The starting design is a nanobody against a DUF3846 domain-containing protein, and it sits across a target helix and the strands and loops beside it. The target sequence, which may be one domain of the protein, is: MAEIIKTDGTRQPVQPANGTDFKLEEMQAIVGGDIELVFLNDTEIMVVNEEGKVHGLKHNPTATRIFKENHPSLSDYIVGDVLVCKEEQIK

The nanobody starts as: QVQLQESGGGLVQAGGSLRLSCAASGQNFEIYVMGWFRQAPGKEREFVALIRWSNGITYYADSVQGRFTISRDNAETTVYLQMNSLKPEDTAVYYCAALVLIYDEDGVLRWYWGQGTQVTVSS

Predicted structure:
């Protein structure tokens, strides 16, 4: 199930409008701006706000933990609400 | 249950303006995003404008940027679409849409859709 991971730690299940895949505008609405795709593993993607740090969006501890679990050698962090879904749900 | 009720469609000459309204009603619901899609005959439904409910950030399709303005009334759970400088290619059924959480269901955000309102722009 695709999820919105909010900055307050909530994992909110979400379905795409067409029932199968998220369109660009849906993803932009979820993250609040232009998107960046972060491949977590072979099947999962985290959609993040490309300009979230520039716009001062709040740190997302839950999303940051998930990011670091999948990319332990990177020292980055995640801000804002994000979408986690399967690769096949983005076309 | 959440219901979306559109109003404001009609026939207008090119260069004219229309204002669409959509009110969300029901109990125990929360809106994540709300706005407008449209579908012209023989085409797929396409994004027009959305507003994020928590902070009021708006998004527009390139084809309407600068001509259409989405706005909201938080107290009435209502969105408006001001459509200026209308063109014949804006002719479509306009659907109100919202990504909604209903607290007394399965906890999944889902899109809800109005029945649509016809906008026809004549040359």
């Amino acid at each position: 199930m695709a999820e919105i991971i909010k900055t307050d730690g909530t994992r909110q299940p979400v379905q795409p409008a067409n029932g199968t895949d998220f369109k660009l505008e849906e993803m932009q609405a979820i993250v609040g701006g232009d998107i960046e795709l972060v491949f977590l593993n072979d099947t999962e993607i985290m959609v993040v706000n490309e300009e979230g740090k520039v716009h001062g969006l709040k740190h997302n501890p839950t999303a940051t933990r998930i990011f670091k679990e999948n990319h332990p050698s990177l020292s980055d962090y995640i801000v804002g609400d994000v979408l986690v879904c399967k690769e096949e749900q983005i076309k | 249950q959440v219901q979306l009720q559109e109003s404001g469609g009609g026939l207008v000459q090119a260069g004219g303006s229309l204002r669409l309204s959509c009110a969300a009603s029901g109990q125990n619901f929360e809106i994540y995003v709300m706005g407008w899609f449209r579908q012209a005959p023989g085409k797929e439904r396409e994004f027009v404008a959305l507003i994020r409910w928590s902070n009021g950030i708006t998004y527009y399709a390139d084809s309407v940027q600068g001509r259409f303005t989405i706005s909201r009334d938080n107290a009435e759970t209502t969105v408006y679409l001001q459509m200026n400088s209308l063109k014949p290619e804006d002719t479509a059924v306009y659907y109100c849409a919202a990504l909604v959480l209903i607290y007394d269901e399965d906890g999944v955000l889902r899109w809800y859709w109005g029945q649509g309102t016809q906008v026809t722009v004549s040359s």

Numbering is sequential along each chain, not by an antibody scheme. All structures and binding effects here are predicted by computation, not measured.

On the helix, binder V33 and L50 lie against target A29, binder F47 meets target E25, and binder W111 hydrogen-bonds to target E26. Binder Y32 and R52 both reach target D81, while CDR3 follows the target's Q12–Q15 stretch, with L109 pairing backbone to backbone.

The first round makes L101I/Y103V in CDR3, where L101 rests against target Q12 and Y103 has no lasting contact with the target. The variant ranks higher and becomes the current lead. I101 still meets target Q12 and V103 stays clear, while binder F47 picks up target Q28. The contacts do not explain the gain or show which substitution supplies it.

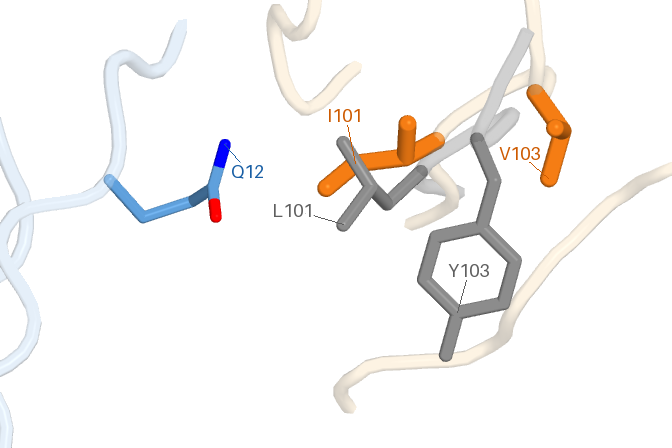
L101I/Y103V beside target Q12, with old side chains in gray, new ones in orange and target residues in blue. Dashes in these pictures mark polar contacts in a single prediction; the text goes by what most predictions agree on, which may be fewer bonds.

Round 2 tries V33K/W111L. In CDR1, V33 grazes target A29; in CDR3, W111 covers target A17, E26 and A29. The pair underperforms the current lead by a wide margin in silico, and no reliable binding mode emerges. A long, charged lysine may fit poorly against the target's small, nonpolar A29, though the loss of the tryptophan could also matter.

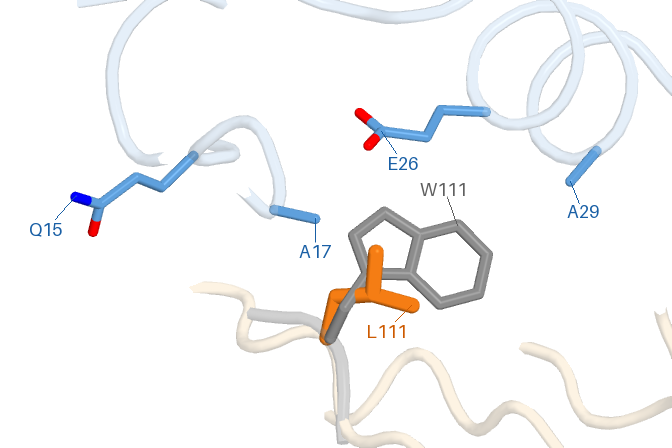
W111L laid onto the earlier pose, with target Q15, A17, E26 and A29.

Round 3 pairs the same lysine with its neighbor, in Y32F/V33K. Y32 lies against target I4 and K6 and hydrogen-bonds to target D81 and the I30 backbone. This variant ranks far lower, again without a dependable pose. Phenylalanine lacks the tyrosine hydroxyl, but suspicion falls on V33K, which this round shares with the previous one.

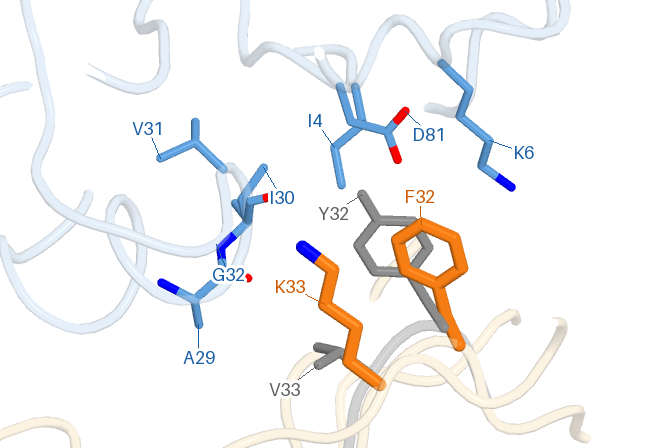
Y32F/V33K laid onto the earlier pose, with target I4, K6, A29 to G32 and D81.

Next comes Y32T/V108I, which replaces that tyrosine and the CDR3 valine lying along target P13, V14 and Q15. The result ranks far below the current lead, and its placement is uncertain. Threonine is probably too short to reach target I4 as a ring does, although the extra bulk at binder position 108 may contribute.

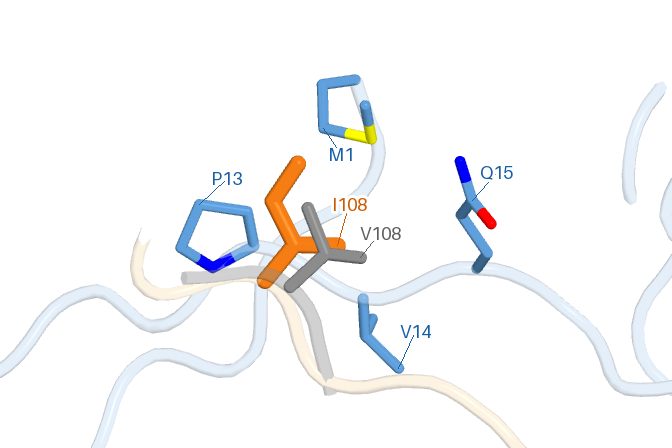
V108I with target M1, P13, V14 and Q15.

Round 5 combines F29L/Y32F/W111L. F29 in CDR1 makes no sustained target contact, Y32 sits by target I4, K6, I30 and D81, and W111 spans target A17, E26 and A29. In silico the variant greatly outperforms the current lead and takes its place.

The pose shifts. F32 gives up the tyrosine's hydrogen bonds and nestles against target I4 and I30, L111 lies along target E25 and E26, and L29 stays off the interface. Binder V33 closes on target A29, and binder F47 moves from target Q28 to G32 and G33. A smaller residue at 111 and a nonpolar ring at 32 may let the nanobody seat more snugly, but no single substitution can be credited. Both also appeared alongside V33K, which further implicates that lysine.

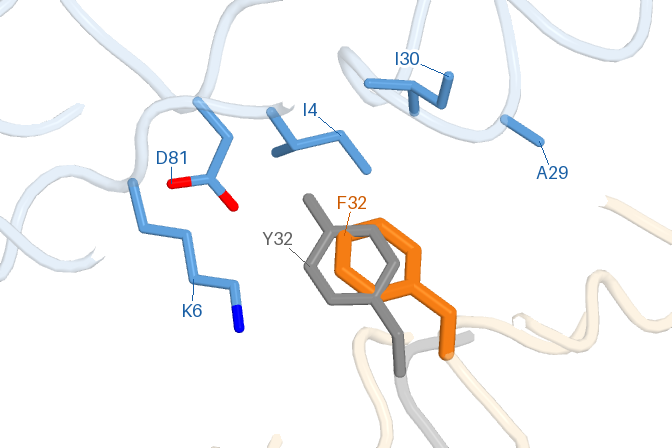
Y32F with target I4, K6, A29, I30 and D81.

Round 6 makes F32K/V103Y/L111W, swapping the ring on target I4 and I30, a valine now brushing target Q12, and the leucine on target E25 and E26. It ranks far lower, with no trustworthy pose. Earlier leads accommodated Y103 and W111, so the likeliest cause is a lysine facing two isoleucines, close to the target's own positive K6.

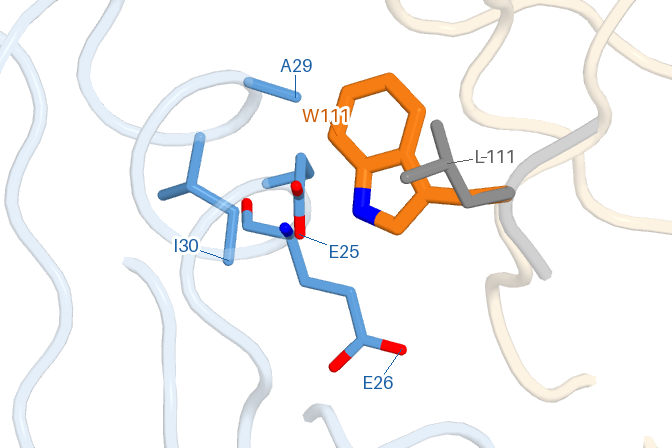
L111W laid onto the earlier pose, with target E25, E26, A29 and I30.

L109N/L111V follows in round 7. L109 contacts target V14, F22 and E26 and pairs with the Q15 backbone, while L111 rests on target E25 and E26. The variant underperforms heavily in silico. N109 keeps the backbone pairing and adds hydrogen bonds to target Q15 and E26 but loses F22, and V111 no longer reaches target E25. The polar bonds apparently do not repay the lost nonpolar contact.

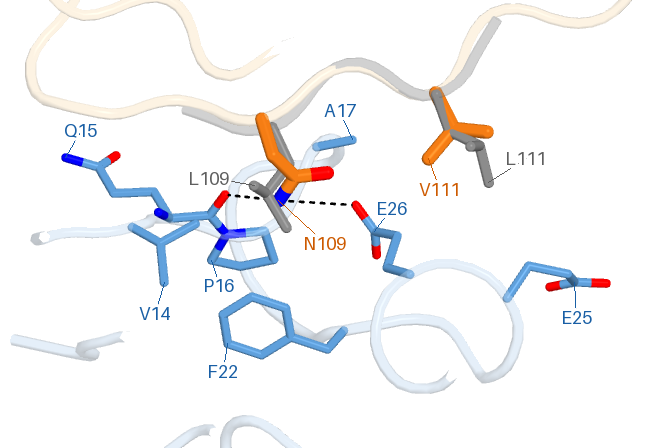
L109N/L111V with target V14 to A17, F22, E25 and E26.

Round 8 tests E105T/L111V. E105 in CDR3 hydrogen-bonds through its backbone to target Q15, and L111 lies on the helix glutamates. Against the current lead, the pair ranks much lower. T105 drifts off the target, V111 only skims target E26, and binder V33 loses target A29. Valine falls short of target E25 in both rounds that use it, suggesting that position 111 needs more length.

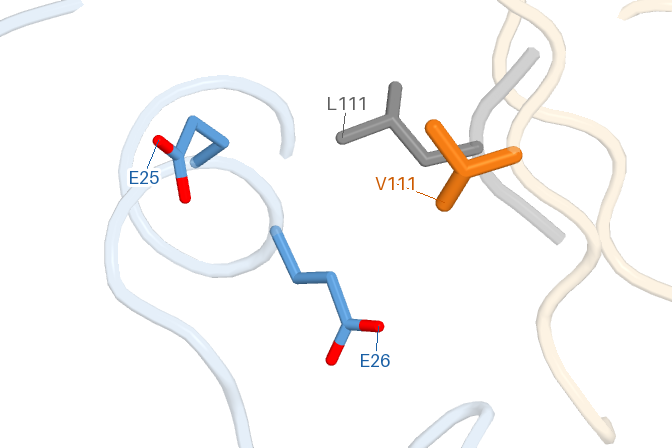
L111V with target E25 and E26.

In round 9, F32K/L111W again changes the residues on the target's I4/I30 and E25/E26 patches, this time keeping V103. It too ranks far lower and cannot be placed reliably. V103Y is therefore not needed for the drop seen in round 6. The lysine remains the main suspect, though tryptophan may also crowd the shifted pose.

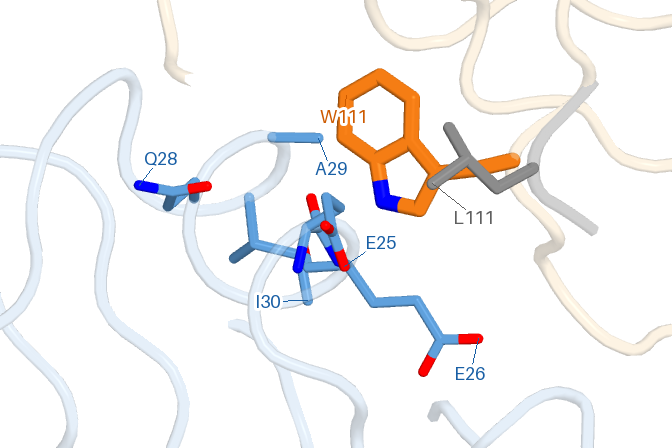
L111W laid onto the earlier pose, with target E25, E26, Q28, A29 and I30.

Round 10 makes E105Q/V108P in CDR3, where the E105 backbone bonds to target Q15 and V108 lightly touches target Q15 and P16. The variant ranks lower than the current lead. Q105 keeps the backbone bond and P108 still brushes target Q15, so the contacts say little about why. Proline may constrain the loop, or the lost charge may matter.

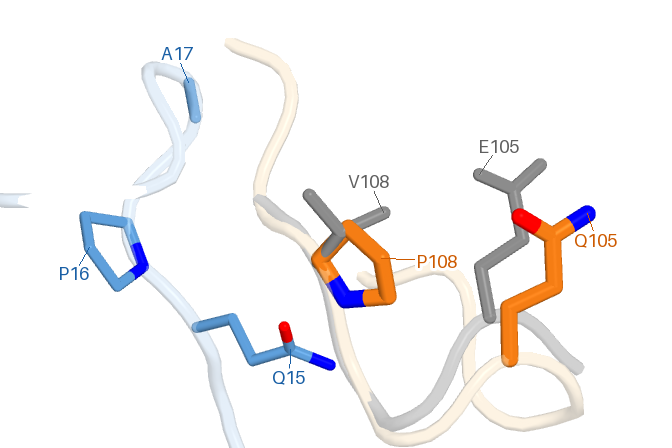
E105Q/V108P with target Q15, P16 and A17.

V103W/G107S is the subject of round 11. V103 sits at the fringe of target Q12, and G107 pairs backbone to backbone with target Q15. The design underperforms sharply in silico, and the pose moves. W103 finds no stable contact, the S107 backbone bonds to target Q12 instead, and binder F32, V33 and F47 lose target I30, A29 and G32 respectively. Glycine may permit a turn that serine disfavors, though the tryptophan could share responsibility.

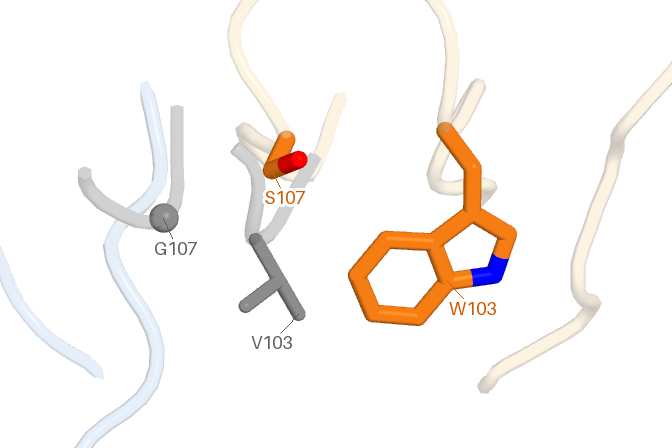
G107S/V103W, with the old binder laid onto the new pose and no target residue near enough to draw.

Round 12 introduces R52L/L99P. R52 in CDR2 forms a salt bridge with target D81 while lying near the like-charged K6, and L99 in CDR3 rests on target A29. This ranks far beneath the current lead, with no credible pose. Leucine cannot form the salt bridge and proline may distort the base of CDR3; either could account for the result.

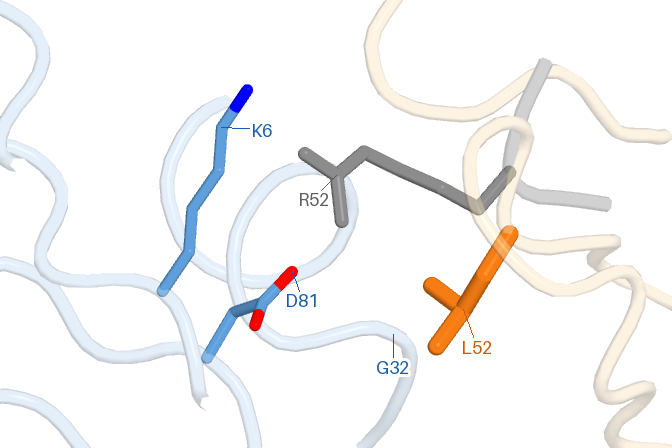
R52L with target K6, G32 and D81.

Round 13 brings F32V/V103T, replacing the ring against target I4 and I30 and the valine at the edge of target Q12. The ranking is much lower. T103 still grazes target Q12, but V32 loses touch with the target, and binder L50 leaves target A29. Nonpolar character alone seems insufficient at position 32 without the reach of a ring.

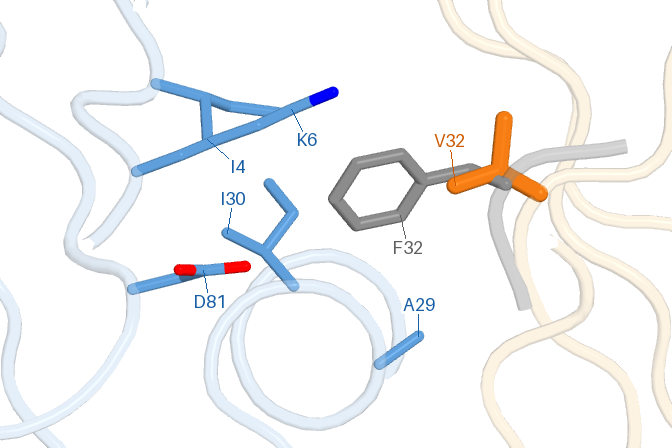
F32V with target I4, K6, A29, I30 and D81.

Round 14 applies F32S/L109R/L111I to the residues covering, in turn, target I4/I30, V14/F22/E26 and E25/E26. The variant severely underperforms in silico, and its binding mode is unresolved. Serine removes the ring, arginine brings charge to a partly nonpolar patch, and isoleucine branches next to the backbone as valine does. Their effects cannot be separated.

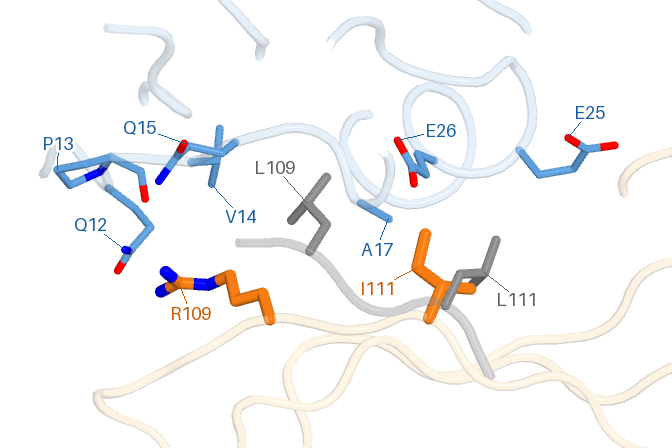
L109R/L111I laid onto the earlier pose, with target Q12 to Q15, A17, E25 and E26.

In round 15, R52K/G107S alters the salt-bridge partner of target D81 and the glycine paired with target Q15. It ranks far lower. K52 preserves the salt bridge, but S107 again bonds to target Q12, and the same contacts with target I30, A29 and G32 disappear as in round 11. The repeated pattern points to the serine, although it is never tested alone.

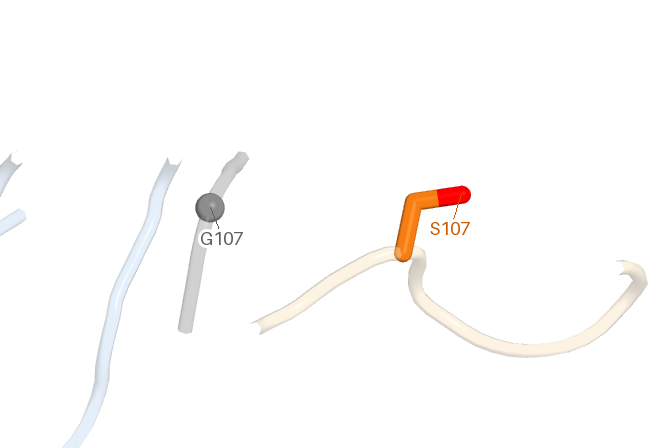
G107S, with the old binder laid onto the new pose and no target residue near enough to draw.

Round 16 makes D106N/L111P in CDR3. The D106 backbone hydrogen-bonds to target Q15, and L111 lies along target E25 and E26. The current lead outperforms this variant by far in silico. N106 touches target Q15 without the bond, P111 leaves the glutamates for target A17, and binder I101 loses target V14. Proline probably lacks the reach for the helix and may reshape the loop.

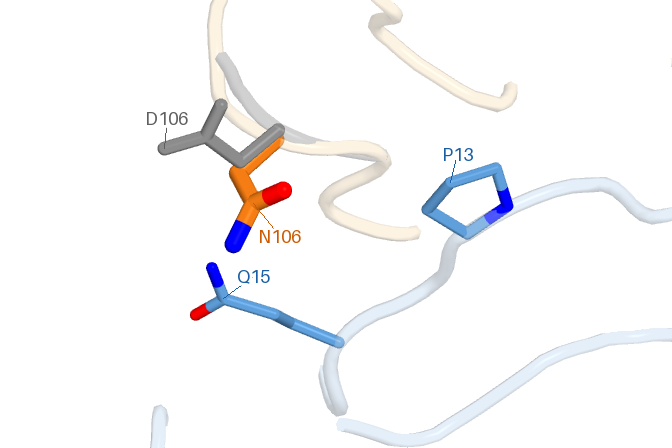
D106N with target P13 and Q15.

The best design is the one from round 5, which carries F29L/Y32F/L101I/Y103V/W111L. It ranks far higher than the start, and its interface is predicted with confidence. Its sequence is: QVQLQESGGGLVQAGGSLRLSCAASGQNLEIFVMGWFRQAPGKEREFVALIRWSNGITYYADSVQGRFTISRDNAETTVYLQMNSLKPEDTAVYYCAALVIIVDEDGVLRLYWGQGTQVTVSS

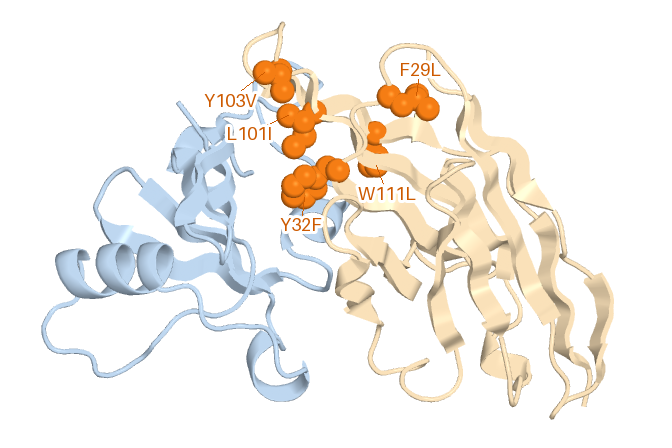
The final complex, with the target in pale blue, the binder in pale orange and side chains that differ from the start as orange spheres.

Against this target, the predictions favor close, mostly nonpolar contact around the helix. Binder position 32 does best with an aromatic ring against target I4 and I30, phenylalanine in the top design. Binder V33, L50 and L99 surround target A29, and framework F37, F47 and W113 extend the contact to target E25, Q28, G32 and G33. Leucine is favored at binder 109, against target V14 and F22, and at 111, along target E25 and E26.

The main polar contacts in the model are the salt bridge from binder R52 to target D81 and the backbone bonds from CDR3 to target Q15, with glycine preferred at 107. Because every round changes several residues, the cautions are inferences: avoid lysine at 32 or 33, small side chains at 32, polar or charged ones at 109, valine or proline at 111, and serine at 107. Extra hydrogen bonds do not appear to improve predicted binding when they come at the cost of nonpolar fit.